# Variants of a nanobody designed against MreB

The target was the rod shape-determining protein MreB from Comamonadaceae, and the sequence used may represent only one domain. The site combined a largely hydrophobic stretch of strand with neighboring helices bearing polar and charged side chains.

Target sequence: MLKLLAFVSPTFYLRLSPERLTIRNVRTGAFISEVPEIAILRGAKKPQILGVGAEASLHRATPSVEVINPFSHPRTMVGDFIAGEQVVKAFIRKLTGSGWLATTPRVVFHPLGDPAGGFTQVEIRAFREMVLGAGASDVLMWQGPELTDEQVSSNKLPATGRLLD

Starting nanobody sequence: EVQLLESGGGEVQPGGSLRLSCAASGFTLSNYGMSWYRQAPGKQREWVSTILVDGRILYAESVKGRFTISRDNAKNTLYLQMSSLRAEDTAVYYCATVLSVVVDANGPYPGYWGQGTLVTVKP

Folding the sequences together gives this model.
Amino acid sequence: MLKLLAFVSPTFYLRLSPERLTIRNVRTGAFISEVPEIAILRGAKKPQILGVGAEASLHRATPSVEVINPFSHPRTMVGDFIAGEQVVKAFIRKLTGSGWLATTPRVVFHPLGDPAGGFTQVEIRAFREMVLGAGASDVLMWQGPELTDEQVSSNKLPATGRLLD
Amino acid sequence: EVQLLESGGGEVQPGGSLRLSCAASGFTLSNYGMSWYRQAPGKQREWVSTILVDGRILYAESVKGRFTISRDNAKNTLYLQMSSLRAEDTAVYYCATVLSVVVDANGPYPGYWGQGTLVTVKP
Repeated sequence: MLKLLAFVSPTFYLRLSPERLTIRNVRTGAFISEVPEIAILRGAKKPQILGVGAEASLHRATPSVEVINPFSHPRTMVGDFIAGEQVVKAFIRKLTGSGWLATTPRVVFHPLGDPAGGFTQVEIRAFREMVLGAGASDVLMWQGPELTDEQVSSNKLPATGRLLD
Repeated sequence: EVQLLESGGGEVQPGGSLRLSCAASGFTLSNYGMSWYRQAPGKQREWVSTILVDGRILYAESVKGRFTISRDNAKNTLYLQMSSLRAEDTAVYYCATVLSVVVDANGPYPGYWGQGTLVTVKP
């Protein structure tokens, strides 16, 4: 049983808007908050990622590199699913650092905003699949006020918001 | 332990040359893209050059034709050969790994930087 503690999945709280992605480890308090941009070179067998988050802007003048924000489309938050998944994955890696991660994180995902008519069924499915594909073991999707670390870790969410799925 | 150690900085006259080195330890440098960045005092860090895993090389317009990035896989070392140096090249130079979304769990931390090496171009 000495390795039982090594199998406890970390819990991350992700808050996403077009302007900012915040990822927080609610057990340790570690967090990253940066613009959700990605600098991509295309045309190779694999796309090459030169920077994600604040660092992506360093490449606006880099030849053959495109700096995009996959969440900036005016009509749908996940405007580029593949790039969006890579942004979330990179933020997870930034948060875990050089340390070895034995298990994948459980994620509470909080898309910010209150679009007229609510988030569509397609957007809700895209959020779920994006966060799972980025490396989450499980996803709870929240709409409402910002949650505390205790609310996230306990799954005792306030009645002032709702789960999207 | 993952480390990047820059060296080769110093003071040089305008038009002079320097070769910067970035020794990597704790990971195999050729498995990653690598970049050089620089930061002048009081300025934001700026990108200088990148060498990708597949060997493609990119330069900032301000250094194209004057700087050459290369690496020696046997020595696990990245290089920046600088020539025709100008006063505006004065900065602390950093090497860094290219952030990859397919990242080895035991590899370098994305955005990991060395301590830097100072290049001063005298007027």

All structures and binding effects described here were predicted computationally, and none was measured. Numbering is sequential along each chain and follows no antibody scheme. In each round, a script mutated the best nanobody so far, called the template.

Initially, the binder's framework residue Tyr37 met target Leu58 and His59, while Trp47 lay against target His59, Thr62 and Pro63. In CDR2, Leu52 contacted target Leu41 and Gln48. In CDR3, Val98 met target Leu50, Val101 met target Gln86, and Tyr109 rested on target Arg93 and Lys94.

## Round 1: T50I and Y59R

In CDR2, Thr50 grazed target Leu50, and Tyr59 had no consistent partner. Following T50I and Y59R, the binder was predicted to bind less tightly, and the template was kept. The variant could not be placed reliably, so no contacts explained the loss.

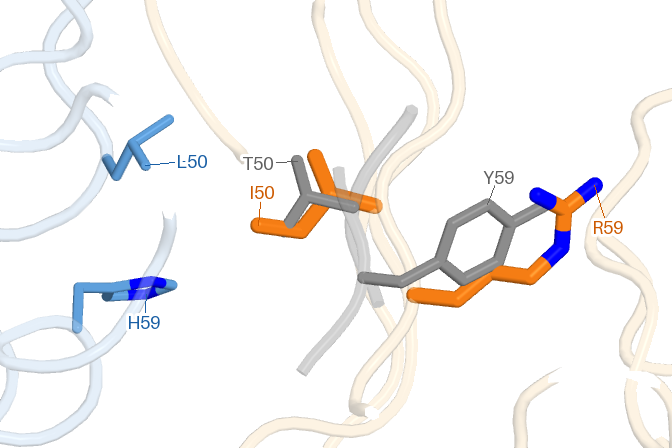
T50I and Y59R near target Leu50 and His59, with old side chains gray, new ones orange and target residues blue. Throughout, dashed lines are the polar contacts of just the one model drawn; the discussion ignores those that don't recur across predictions.

## Round 2: V101M

Binder Val101 rested against target Gln86. Per the model, V101M probably left recognition of the target intact. Methionine reached target Ile40, Pro47, Ile49, Ile82 and Gln86, with backbone hydrogen bonds to Pro47 and Gln86. These wider contacts brought no clear advantage, and valine stayed.

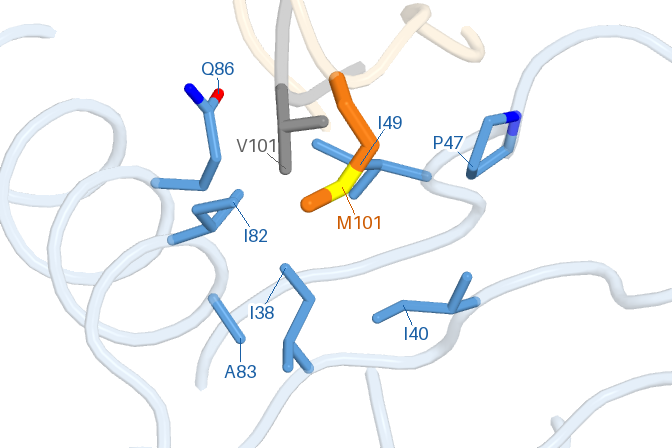
V101M near target Ile40, Pro47, Ile49, Ile82 and Gln86, with the old binder overlaid on the new pose.

## Round 3: L99F and Y109P

In CDR3, Leu99 lightly contacted target Ile49, and Tyr109 covered target Arg93 and Lys94. When L99F and Y109P were modeled, the complex was stabilized, and the variant became the template. Phe99 and Pro109 only brushed target Ile49 and Arg93, respectively, but binder Pro110 gained contact with target Ala90 and Arg93, and binder Trp113 hydrogen-bonded to target Glu55. The benefit may have come from repositioning the loop.

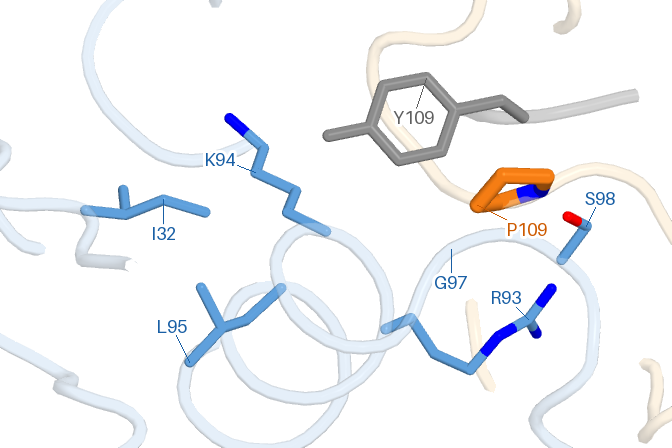
Y109P near target Arg93, Lys94 and Leu95.

## Round 4: F99L, S100T, V101S and P110N

Binder Phe99 grazed target Ile49, Ser100 had no regular partner, Val101 met target Gln86, and Pro110 lay on target Ala90, Arg93 and Lys94. Following these four mutations, predicted binding was far weaker, and none was kept. No reliable complex emerged. Replacing two nonpolar contact residues with polar ones may have contributed, but the effects could not be separated.

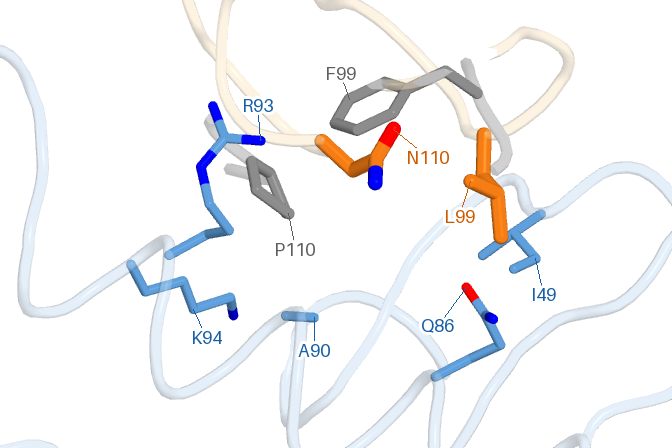
F99L and P110N overlaid on the earlier pose, near target Ile49, Ala90, Arg93 and Lys94.

## Round 5: V98L, F99L, P108G and P109E

Binder Val98 contacted target Leu50, and Phe99 skimmed target Ile49. The Pro108 backbone hydrogen-bonded to target Arg93, which Pro109 touched lightly. Per the model, the four mutations probably impaired recognition severely, and they were discarded. The binding geometry was uncertain, although losing adjacent prolines could have loosened CDR3.

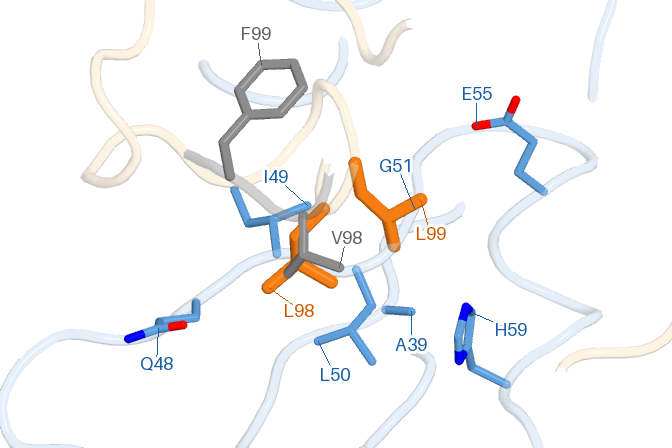
V98L and F99L overlaid on the earlier pose, near target Ile49, Leu50 and Gly51.

## Round 6: F99I, A105Y, P110G and G111D

Binder Phe99 and Gly111 made marginal contact with target Ile49 and Glu55, respectively. Ala105 had no persistent partner, and Pro110 sat on target Ala90, Arg93 and Lys94. When the four mutations were modeled, the complex was greatly destabilized, and the template stood. No dependable pose was found. Lost packing at position 110 and an acidic side chain near target Glu55 were both possible causes.

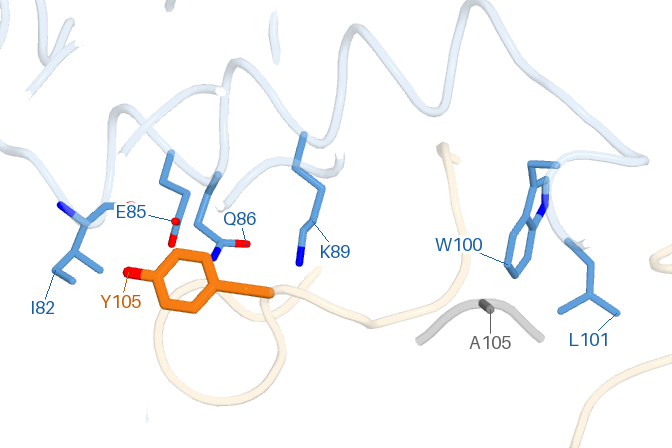
A105Y overlaid on the earlier pose, near target Glu85, Lys89 and Trp100.

## Round 7: A105S and P110V

Binder Ala105 still lacked a lasting contact, whereas Pro110 engaged target Ala90, Arg93 and Lys94. Following A105S and P110V, the binder was expected to bind much less tightly, and the pair was dropped. The variant had no well-defined placement. Valine branches close to the backbone and may have suited this part of the loop poorly.

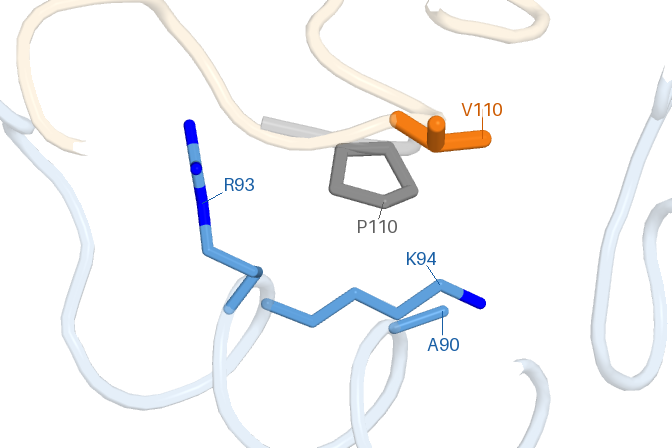
P110V beside target Ala90, Arg93 and Lys94.

## Round 8: R56Y and V102D

Arg56 in CDR2 lay against target Leu41 and Ala44, while Val102 in CDR3 had no consistent partner. Per the model, R56Y with V102D probably enhanced recognition, and both entered the template. Tyr56 contacted target Leu41, Asp102 found no stable contact, and binder Pro110 lost its packing against target Ala90. These contacts did not explain the gain.

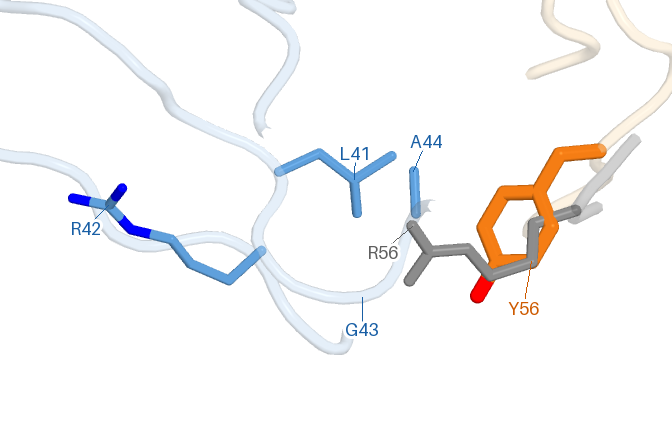
R56Y beside target Leu41, Arg42, Gly43 and Ala44.

## Round 9: G111L

Gly111, near the end of CDR3, just reached target Glu55. When G111L was modeled, the complex was strongly destabilized, so glycine was retained. The variant could not be positioned with confidence. This single mutation suggested that the position had little room for a side chain or needed backbone angles favored by glycine, consistent with G111D in round 6.

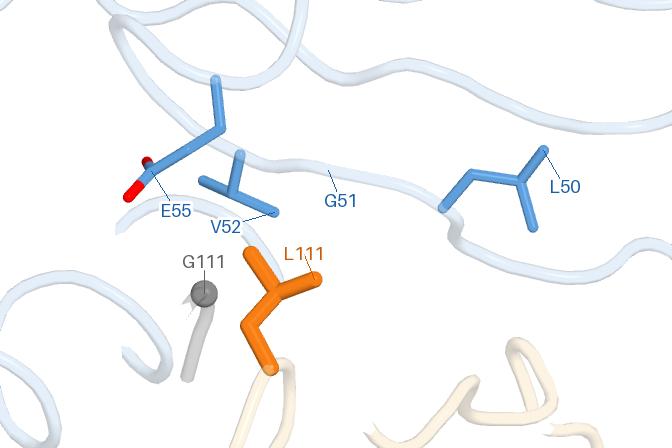
G111L near target Leu50, Gly51, Val52 and Glu55.

## Round 10: D104N, A105V, N106F and P110L

Binder Asp104, Ala105 and Asn106 collectively brushed target Arg93, Ser98, Gly99 and Trp100, while Pro110 contacted target Arg93 and Lys94. Following the four mutations, predicted binding weakened, and the template was unchanged. Phe106 met target Trp100, and Leu110 met target Val52, Ala90 and Lys94. Binder Val101 gained target Ile49, but Phe99 lost packing against target Val52 and Ala90. The new hydrophobic contacts apparently did not offset the losses, which included target Arg93 at binder positions 104 and 110.

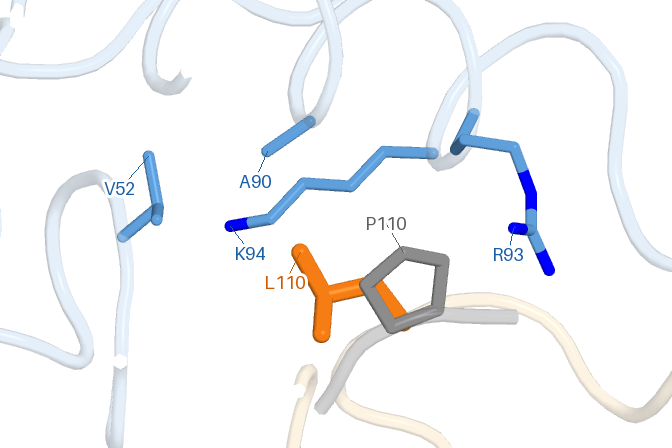
P110L among target Val52, Ala90, Arg93 and Lys94.

## Round 11: A105S

Binder Ala105 lay at the fringe of target Arg93, Ser98 and Gly99. Per the model, A105S probably left recognition unchanged, and it was not adopted. Serine kept those faint contacts and added one with target Gly97. Its tolerance here pointed to P110V as the likelier cause of the round 7 loss, although the templates differed.

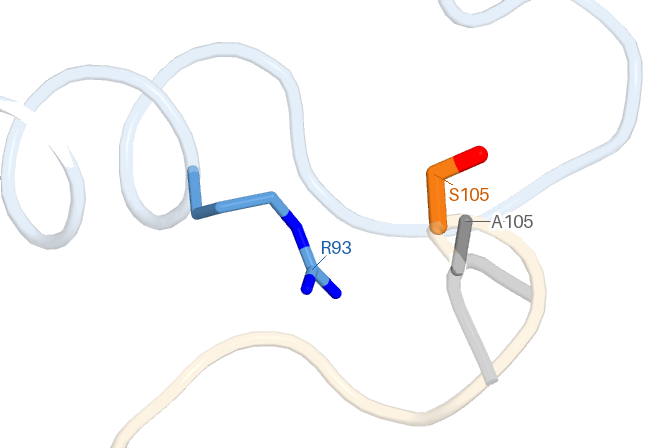
A105S beside target Arg93.

## Round 12: Y56S and P110R

Binder Tyr56 leaned on target Leu41, and Pro110 on target Arg93 and Lys94. When Y56S and P110R were modeled, the complex was greatly destabilized, and both were rejected. Ser56 had no lasting contact, while Arg110 formed a salt bridge with target Glu55 and still met target Lys94. The salt bridge may not have repaid the lost packing against target Leu41 and Arg93.

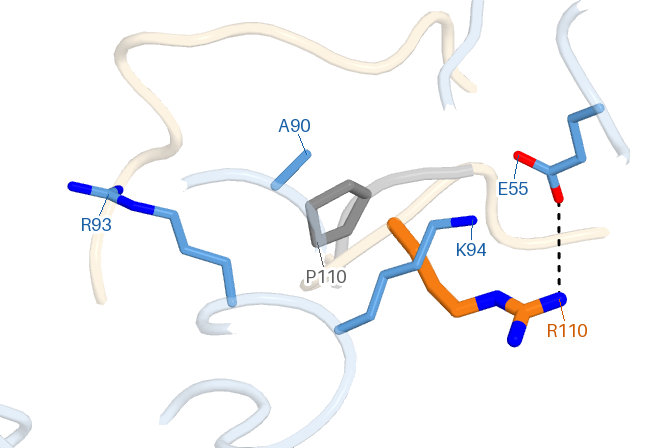
P110R with target Glu55, Ala90, Arg93 and Lys94.

## Round 13: L52W, Y59M, V101D and A105Q

Binder Leu52 grazed target Leu41, Gln48 and Leu50, and Tyr59 grazed target Pro63. Val101 now rested on target Lys89 and Ala90, and Ala105 skimmed target Arg93, Ser98 and Gly99. Following the four mutations, the binder was predicted to bind less tightly, and none was kept.

Trp52 engaged the same target residues more closely and hydrogen-bonded to Gln48. However, Met59 had no regular partner, Asp101 and Gln105 made only slight contacts, and binder Leu58 lost target Leu41. Exchanging the nonpolar Val101 for a charged residue was one plausible cost.

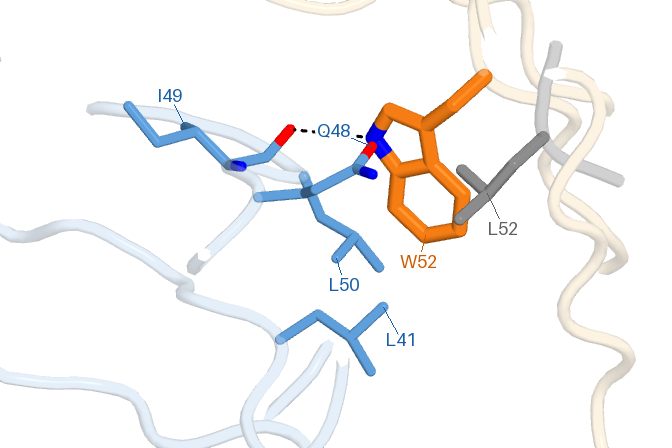
L52W beside target Leu41, Gln48, Ile49 and Leu50.

## Round 14: Y56R

Binder Tyr56 contacted target Leu41, and Y56R restored the starting residue. Per the model, this probably enhanced recognition, and the variant became the template. Arg56 only brushed target Arg42 and Gly43, while binder Val101 regained target Gln86, suggesting an indirect effect. The template now differed from that of round 3 by V102D alone, which identified aspartate as the favorable change in round 8.

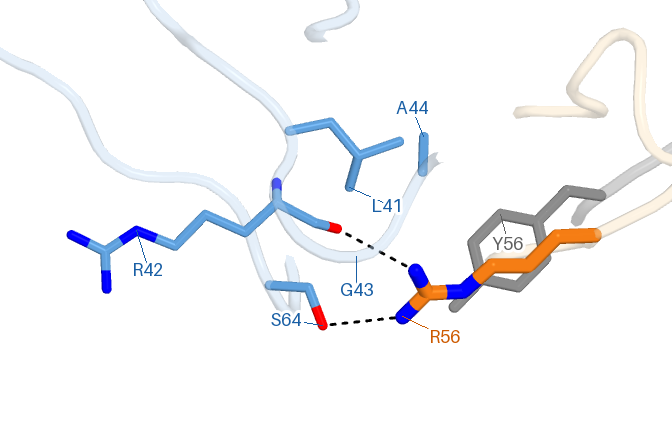
Y56R near target Leu41, Arg42, Gly43 and Ala44.

## Round 15: V103G

Val103 in CDR3 had no persistent contact with the target. When V103G was modeled, the complex was destabilized, and valine was retained. Gly103 also lacked a partner, but binder Val101 lost target Gln86. Added flexibility may have disturbed the neighboring part of the loop.

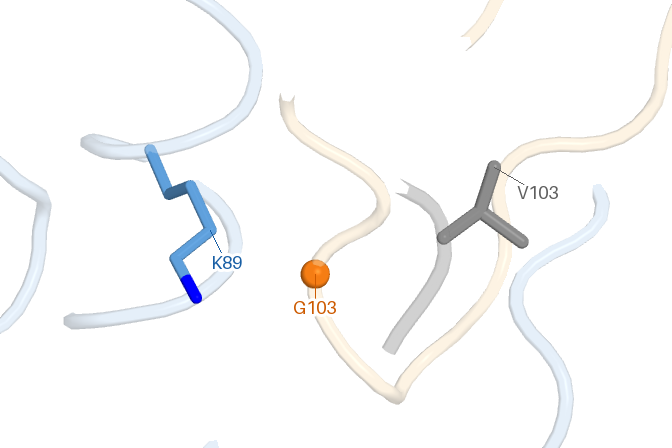
V103G near target Lys89, with the old binder overlaid on the new pose.

## Round 16: Y32W, F99P, S100T and P110N

Tyr32 in CDR1 had no regular partner. Binder Phe99 lay against target Ile49 and shared a backbone hydrogen bond with it, Ser100 grazed target Pro47 and Gln48, and Pro110 contacted target Ala90, Arg93 and Lys94. Following the four mutations, the binder was predicted to bind more tightly, and all were adopted.

Pro99 lay along target Ile49 through Val52, while Trp32 and Thr100 both met target Arg93. Asn110 kept contact with target Arg93 and Lys94 and hydrogen-bonded to the backbones of Ala90 and Arg93. Because S100T and P110N had also appeared in the unfavorable round 4 variant, their value probably depended on the surrounding loop, and no single mutation could be credited.

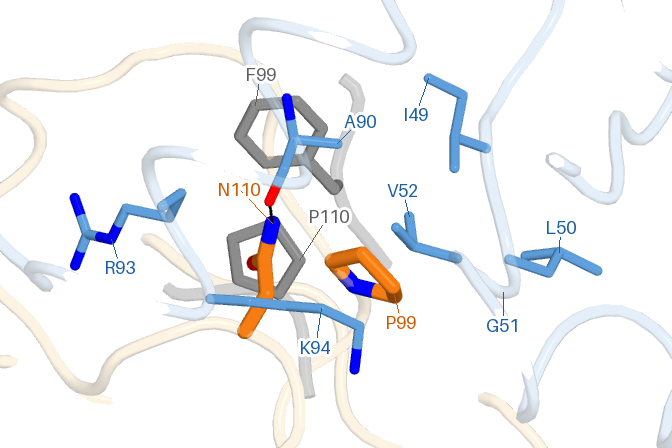
F99P and P110N with target Ile49 through Val52, Ala90, Arg93 and Lys94.

## Combined mutations: Y32W, L99P, S100T, V102D, Y109P and P110N

The round 16 variant was the best overall, with a confidently modeled interface and far better predicted binding than the start.

Final nanobody sequence: EVQLLESGGGEVQPGGSLRLSCAASGFTLSNWGMSWYRQAPGKQREWVSTILVDGRILYAESVKGRFTISRDNAKNTLYLQMSSLRAEDTAVYYCATVPTVDVDANGPPNGYWGQGTLVTVKP

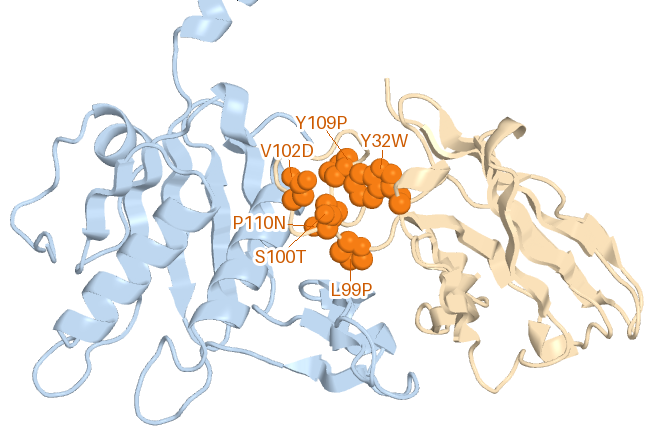
The whole final complex, with the target pale blue, the binder pale orange and side chains differing from the start as orange spheres.

## What the predictions favored

The predictions favored compact nonpolar residues, binder Val98 and Pro99, against the target strand from Ile49 to Val52. Aromatic framework residues Tyr37, Trp47 and Trp113 covered the region of target Glu55, Leu58 and His59. In CDR2, Leu52 and Leu58 met target Gln48 and Leu41, and Arg56, preferred over tyrosine, bonded to the backbone of target Lys46.

Target Arg93 was the hub of the final interface. Binder Trp32, Thr100 and Asn110 lay against it, and the CDR3 backbone hydrogen-bonded to it at positions 102, 105, 107, 108 and 110. Nearby, binder Val101 and Val103 supplied nonpolar contact around target Lys89, with aspartate preferred over valine between them.

The predictions argued against bulk at binder position 111 and glycine at 103. Position 110 appeared sensitive: the leading designs held proline or, in one setting, asparagine, although it was never mutated alone. Overall, a CDR3 shaped to fit both strand and helix seemed to matter more than added side-chain contacts.